# Mutating a nanobody against a DUF4176 protein

The target is a DUF4176 domain-containing protein from Bacillota.

Target sequence: MWNGLLPVGSIVMLEGGNERLMIIGNCIVKEADHSKIFDYAGCLFPTGYKDADHIYMFNREKISRVYCVGYLDDEADGWLDKMEDNLKGLRDGTIKVDL

Starting nanobody, numbered sequentially along its chain: QVQLQESGGGLVQPGGSLRLSCAASGRTSSNVTVGWFRQAPGKGREFVASIMWSIGATDYTDSVKGRFTISRDNAKNTMYLQMNNLKPEDTATYYCARSKDAYDGLEASDYDHWGQGTQVTVSS

Predicted complex (target, then binder):
Amino acid sequence: MWNGLLPVGSIVMLEGGNERLMIIGNCIVKEADHSKIFDYAGCLFPTGYKDADHIYMFNREKISRVYCVGYLDDEADGWLDKMEDNLKGLRDGTIKVDL
Amino acid sequence: QVQLQESGGGLVQPGGSLRLSCAASGRTSSNVTVGWFRQAPGKGREFVASIMWSIGATDYTDSVKGRFTISRDNAKNTMYLQMNNLKPEDTATYYCARSKDAYDGLEASDYDHWGQGTQVTVSS
Repeated sequence: MWNGLLPVGSIVMLEGGNERLMIIGNCIVKEADHSKIFDYAGCLFPTGYKDADHIYMFNREKISRVYCVGYLDDEADGWLDKMEDNLKGLRDGTIKVDL
Repeated sequence: QVQLQESGGGLVQPGGSLRLSCAASGRTSSNVTVGWFRQAPGKGREFVASIMWSIGATDYTDSVKGRFTISRDNAKNTMYLQMNNLKPEDTATYYCARSKDAYDGLEASDYDHWGQGTQVTVSS
């Protein structure tokens, strides 16, 4: 179980899945429904980002395996901390995202 | 436009098995989540299982874990629900559905295309 946010560049498998995903974003809010908040957006690994129609959104609870943790430095850790705070605020209603 | 058609429902004894099929026709996309919901008379539609089409990631409601298996056949544009060890409480109209996007669709409101339903009856 992965309790913290994984950095961009991490490579994971989702429960039941048969394709690896690379995490390309954190703290995702659906434009059409702001109640749909996800920890991650990912794309297929190794093919990478193609377009919006090839993006998968999921939460940390769905991750069944981590193959690689993305590059982490102090800046990346700060970003992940900020995104954890945003996720908490979005889910409990204390902040709103302008889209 | 996308049309979904369920088949494979029927009457079965407790402990028996059925396989439901959901064939998609019309314009389709590979980056969607497809799922099964069920509805007993006088109740709302209940999430049963889902699969993210292109990557195979699955989800199940707790009451069917270990008994039901969702799968898909990309070449036939068809999703399946294998239902084993059926119980009377599984009796319902089963609907297949397709979401707008590839994400965990656990609520009926996450789905924008629905089939007409197939009846599953489990009686002793």

All structures and effects on binding described here are computed by a prediction model, and none is measured in a laboratory.

## Variant 1: N31M and D104E

In the binder's CDR1, Asn31 hydrogen-bonds to the backbone of target Asp53 and Ile55 and touches Asp53 and Tyr56. In CDR3, Asp104 forms a salt bridge with target Lys62. What do N31M and D104E do together?

Predicted binding is essentially unchanged, so the starting design remains the running best. Met31 has no lasting contact, while the longer Glu104 leaves Lys62 for target Phe38, Met57, Phe58 and Asn59. The gains and losses may cancel.

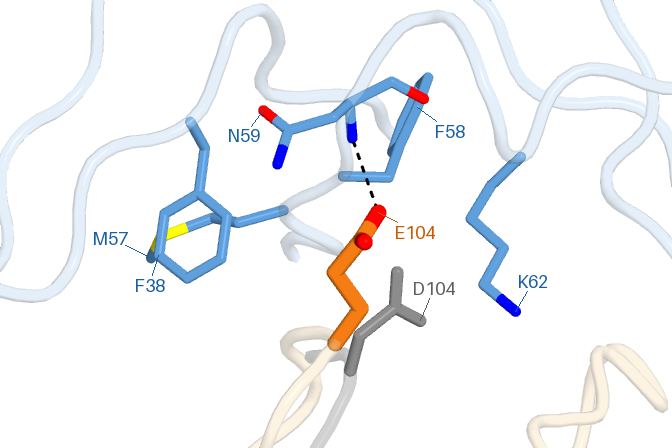
D104E, with the old side chain in gray, the new one in orange, and target residues including Phe38, Asn59 and Lys62 in blue. Throughout, dashed lines are the polar contacts of just the one model drawn; the text follows the consensus of the predictions, so the two can differ.

## Variant 2: I55W and D101E

Binder Ile55 in CDR2 rests against target Glu19, Leu21 and Tyr56 and shares a backbone hydrogen bond with Asn18. Asp101 in CDR3 pairs with target Lys30. How does the design respond to I55W with D101E?

Predicted binding is far weaker, and both mutations are dropped. The model cannot place the binder reliably. Tryptophan may be too bulky for the isoleucine's site, though its effect is not isolated.

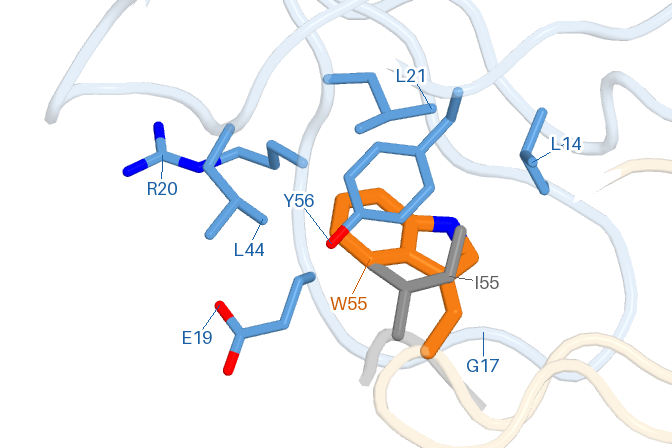
I55W beside target Glu19, Leu21, Leu44 and Tyr56.

## Variant 3: D104F

Binder Asp104 both touches target Lys62 and pairs with its charge. What follows when D104F puts an aromatic ring there?

Predicted binding is stronger, and this variant becomes the running best. Phe104 lies against Lys62, as binder Asp59 now does, and binder Ser30 gains a hydrogen bond to target His54. The ring probably suits the hydrocarbon stretch of the lysine, whose charge still has Asp59 as a partner.

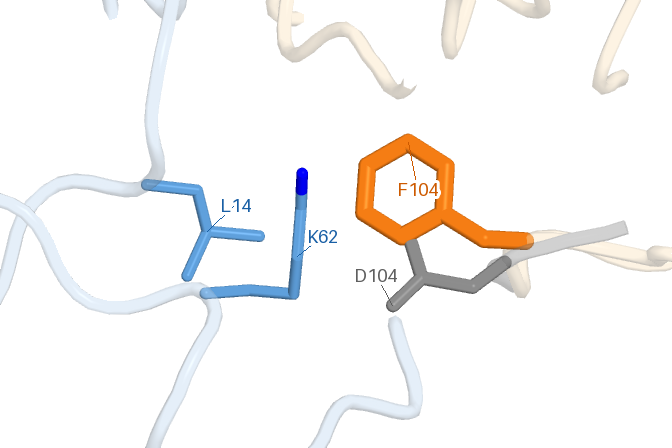
D104F with target Leu14 and Lys62.

## Variant 4: F104E

Binder Phe104 leans on target Lys62. What is the effect of F104E, which returns a negative charge to this position?

The variant is expected to be a much weaker binder, so Phe104 stays. Glutamate again forms no salt bridge with Lys62, instead touching target Phe38, Phe58 and Asn59 and hydrogen-bonding to Asn59. These contacts apparently cannot replace the packing lost around the lysine.

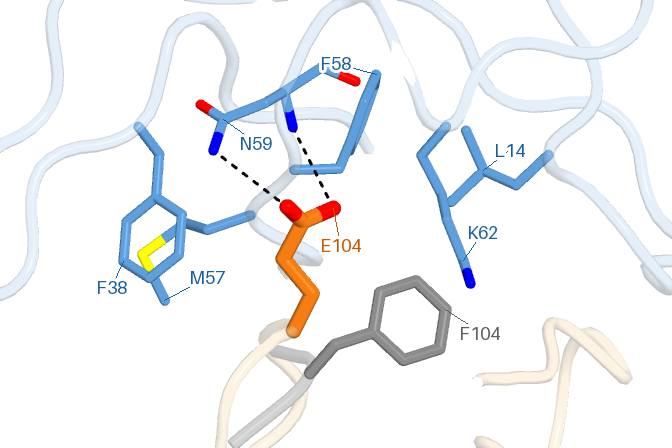
F104E among target Phe38, Phe58, Asn59 and Lys62.

## Variant 5: F104L

F104L exchanges the binder's ring on target Lys62 for a branched hydrophobic side chain. How does leucine compare?

Predicted binding is sharply reduced, and phenylalanine is kept. Leu104 still touches Lys62, but binder Ser30, Asn31 and Thr58 lose hydrogen bonds to target His54, Ile55 and Lys62, respectively. Hydrophobicity alone seems insufficient, and the broad, flat ring may help seat the whole binder.

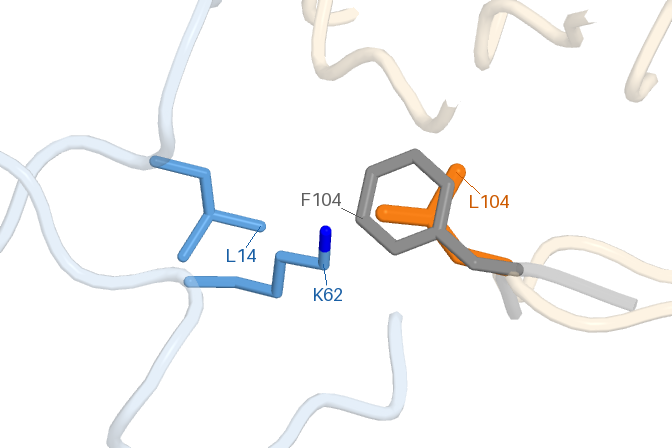
F104L next to target Leu14 and Lys62.

## Variant 6: S30K and A57P

Ser30 in CDR1 hydrogen-bonds to target His54, and Ala57 in CDR2 touches target Leu14. What comes of combining S30K and A57P?

By the model, this variant is less likely to bind, and it is set aside. Lys30 moves against target Asp53, while Pro57 touches target Leu14 and Gly17. Hydrogen bonds around binder Asn31 rearrange, and binder Asp59 loses its packing against target Lys62. Either the CDR1 rearrangement or proline's rigid backbone could be responsible.

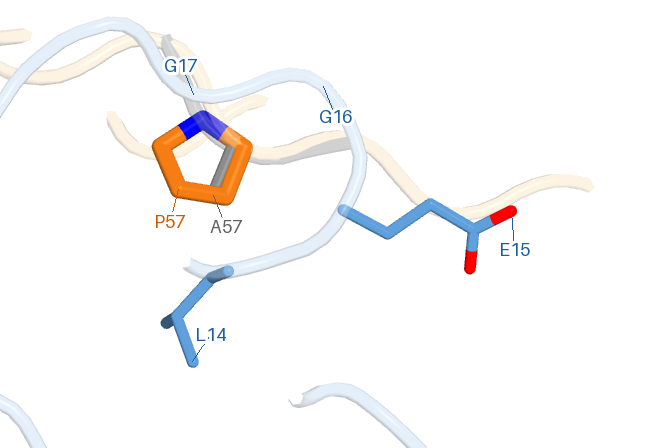
A57P alongside the target stretch from Leu14 to Gly17.

## Variant 7: M52I, D101E and A102L

Met52 in CDR2 only grazes target Leu14, Tyr56 and Met57. In CDR3, Asp101 pairs with target Lys30, while Ala102 touches target Tyr56 and bonds backbone to backbone with Met57. Where do M52I, D101E and A102L take the design?

Predicted binding is improved, and all three mutations enter the running best. Ile52 settles against Tyr56, and Glu101 keeps the salt bridge. Leu102 retains the backbone bond while spreading across target His54, Ile55 and Tyr56. Fuller hydrophobic packing around Tyr56 plausibly outweighs some lost CDR1 contacts, although no single mutation can take the credit.

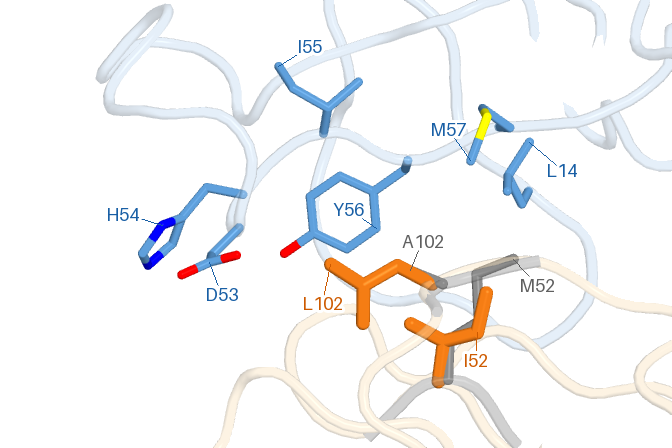
A102L and M52I with target Leu14, His54, Ile55, Tyr56 and Met57.

## Variant 8: S29D

Ser29 in CDR1 has no persistent contact with the target. Does adding a negative charge through S29D matter?

Predicted binding stays about the same, and the mutation is not kept. Asp29 finds no steady partner either, which probably explains why its charge counts for so little.

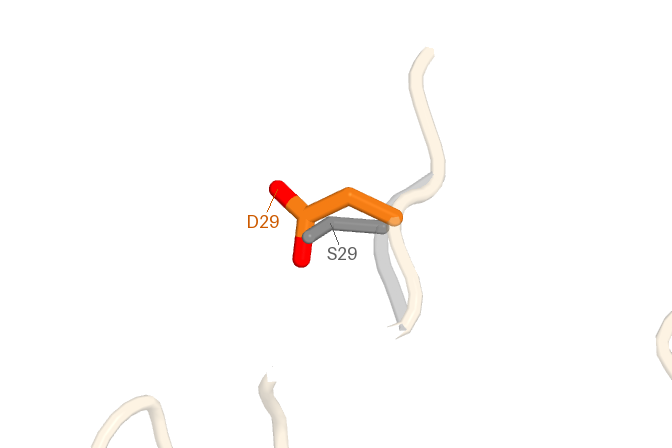
S29D, with no target residue near enough to be drawn.

## Variant 9: V32Y and F104L

Val32 in CDR1 makes no stable target contact, while binder Phe104 lies on target Lys62. How does V32Y with F104L fare?

A weaker binder is expected, so the running best stands. Tyr32 does not engage the target, and Leu104 stays on Lys62. Binder Thr58 loses its hydrogen bond to that lysine, and binder Leu102 and Tyr103 lose packing against target His54 and Lys30, respectively. Since F104L alone is unfavorable in variant 5, it is the likelier cause.

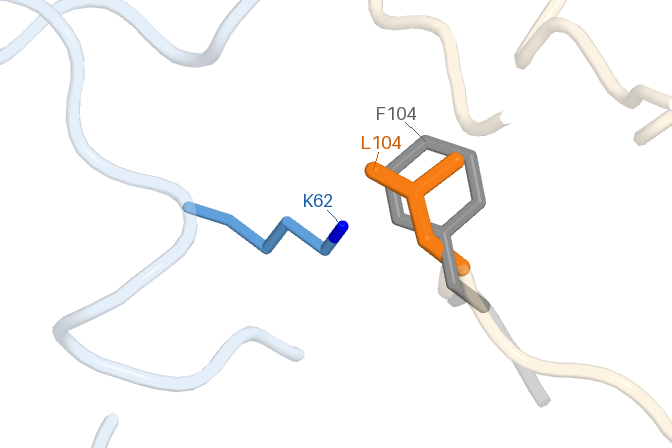
F104L beside target Lys62.

## Variant 10: V34M

Val34 in CDR1 has no regular partner on the target. What happens when V34M lengthens it?

There is no appreciable change in predicted binding, and valine remains. Met34 also stays out of the interface, so the extra length presumably adds nothing there.

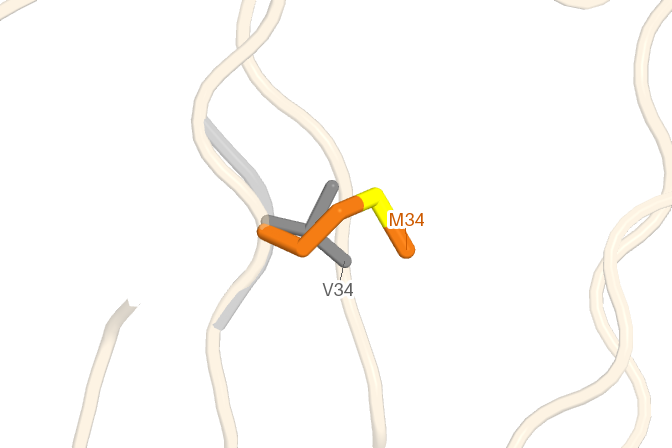
V34M, with no target residue within drawing distance.

## Variant 11: S30D and L106T

In the running best, binder Ser30 no longer holds a target contact, and Leu106 in CDR3 just brushes target Lys36. What results from S30D and L106T?

The variant is more likely to bind, by the model, and becomes the running best. Neither new residue contacts the target steadily. Elsewhere, binder Asp59 gains packing against target Lys62, and binder Phe104 reaches target Leu14. However, binder Tyr103 leaves target Lys30, and binder Asp110 nears the like-charged target Asp33. A shift in seating may contribute, but the contacts do not clearly explain the gain.

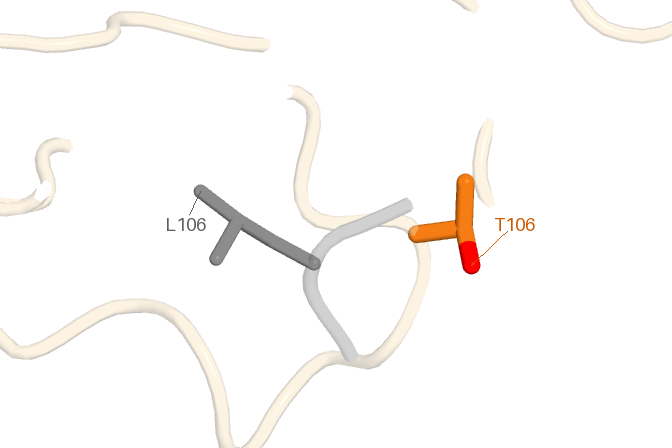
L106T, with the old binder laid onto the new pose and no target residue close enough to show.

## Variant 12: L102M and Y103I

Binder Leu102 covers target His54, Ile55 and Tyr56, and its neighbor Tyr103 lies against target Lys36, Phe38 and Met57. How do L102M and Y103I affect the design?

Predicted binding is greatly reduced, and neither is retained. Met102 keeps the backbone bond to Met57 but loses target Ile55, while Ile103 no longer reaches Lys36. Contacts in CDR1 and CDR2 also disappear. Thinner packing in CDR3 probably loosens the wider interface, though the two mutations' shares are unknown.

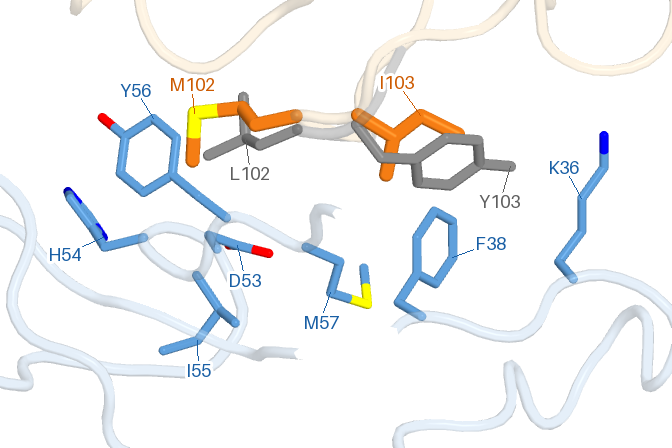
L102M and Y103I with target Lys36, Phe38 and the stretch from Asp53 to Met57.

## Variant 13: S54R, G56L and L102F

In CDR2, Ser54 hydrogen-bonds to target Tyr56, and Gly56 skims target Gly16, Gly17 and Asn18. Binder Leu102 spans target His54 to Tyr56. What does enlarging all three with S54R, G56L and L102F do?

This variant is expected to be a far weaker binder and is discarded. Arg54 trades the Tyr56 hydrogen bond for a salt bridge with target Glu19, and Leu56 touches Asn18. Phe102 keeps Tyr56 but exchanges target His54 and Ile55 for Asp53. Binder Asn31 and Phe104 lose target His54 and Leu14, respectively, suggesting that the combined bulk disturbs the fit.

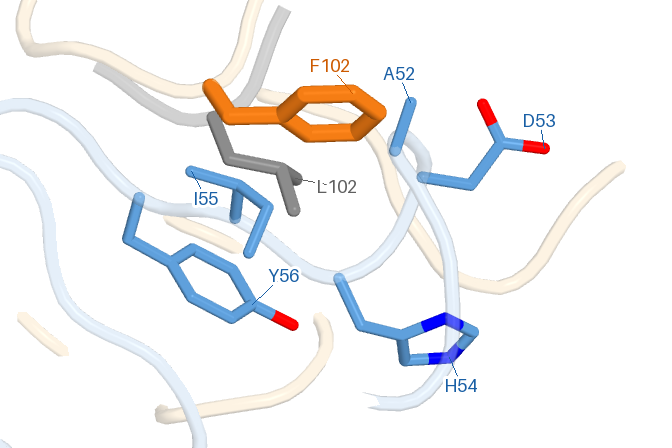
L102F beside the target stretch from Ala52 to Tyr56.

## Variant 14: N31E

Binder Asn31 now touches target His54 and hydrogen-bonds to it. What difference does N31E make?

Predicted binding is roughly unchanged, so Asn31 stays. Glu31 still touches His54 but hydrogen-bonds to target Tyr56 instead, apparently an even trade.

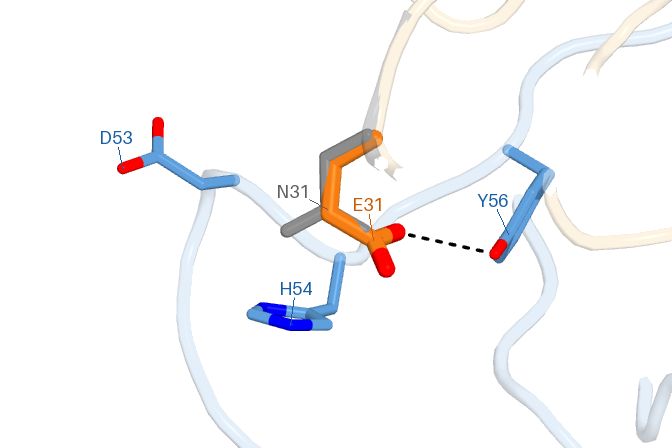
N31E with target Asp53, His54 and Tyr56.

## Variant 15: D59P and Y103I

Asp59 in CDR2 rests against target Lys62 and forms a salt bridge with it, while binder Tyr103 contacts target Lys36, Phe38 and Met57. What is the outcome of D59P with Y103I?

By the model, the variant is much less likely to bind, and the running best is unaltered. No dependable bound arrangement emerges, so new contacts cannot be assigned. Proline removes the charge and constrains the backbone, while isoleucine removes an aromatic surface, and either could contribute.

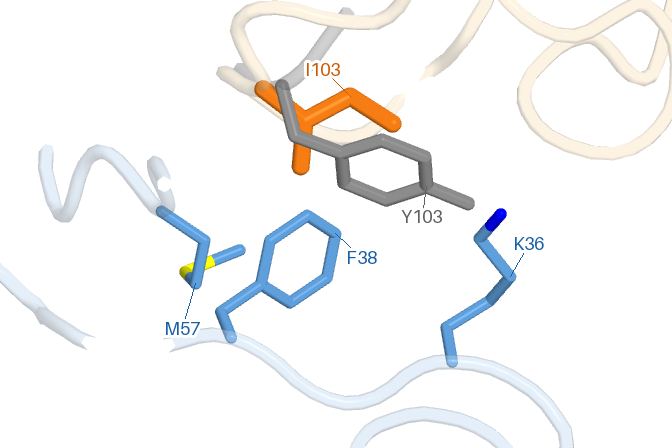
Y103I near target Lys36, Phe38 and Met57.

## Variant 16: I55F and L102F

Binder Ile55 meets target Glu19, Leu21 and Tyr56, and binder Leu102 meets target His54, Ile55 and Tyr56. What happens when I55F and L102F make both aromatic?

Predicted binding is much weaker, and both mutations are rejected. The binder's placement is too uncertain to interpret. Each position also appears in an earlier unfavorable variant with an aromatic replacement, which suggests crowding around target Tyr56, although neither is ever mutated alone.

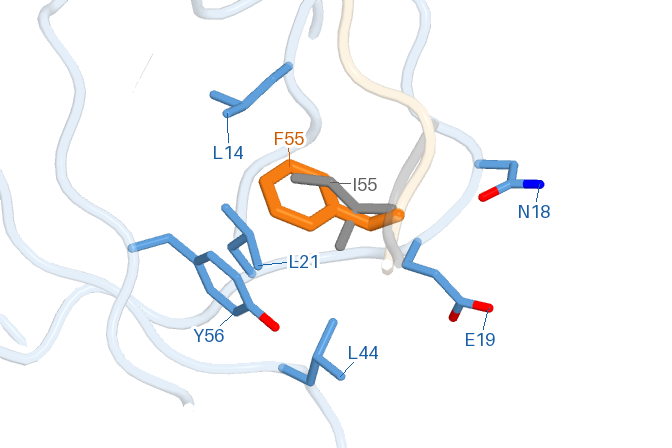
I55F among target Asn18, Glu19, Leu21 and Tyr56.

## The resulting design

The overall best is variant 11, which carries S30D, M52I, D101E, A102L, D104F and L106T. Its predicted binding is far stronger than the starting design's, and its interface is modelled with confidence.

Final sequence: QVQLQESGGGLVQPGGSLRLSCAASGRTSDNVTVGWFRQAPGKGREFVASIIWSIGATDYTDSVKGRFTISRDNAKNTMYLQMNNLKPEDTATYYCARSKELYFGTEASDYDHWGQGTQVTVSS

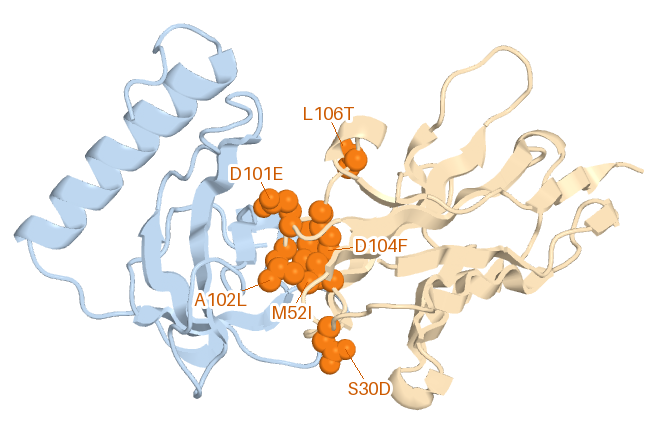
The whole final complex, with the target in pale blue, the binder in pale orange and the side chains that differ from the start as orange spheres.

## What this target wants from a binder

The predictions favor an interface carried by CDR2 and CDR3. Around target Tyr56, they favor branched aliphatic side chains at binder positions 52, 55 and 102, with the small Ser54 supplying a hydrogen bond. Backbone hydrogen bonds join binder Ile55, Thr58 and Leu102 to target Asn18, Glu15 and Met57, respectively.

Aromatic rings are favored at binder positions 103 and 104. Phe104, against target Leu14 and Lys62, has the clearest support because single mutations isolate it. The case for Tyr103, on target Lys36, Phe38 and Met57, rests on combined mutations. Acidic binder residues Asp59, Glu101 and Asp110 complement target Lys62, Lys30 and Lys36, respectively.

The predictions argue against replacing Phe104 with leucine or an acid. Less certainly, since these mutations come in combinations, they disfavor aromatics at binder positions 55 and 102, bulk at 54 and 56, proline at 57 or 59, and isoleucine at 103. CDR1 appears more tolerant, with S29D, N31E and V34M each leaving predicted binding about the same.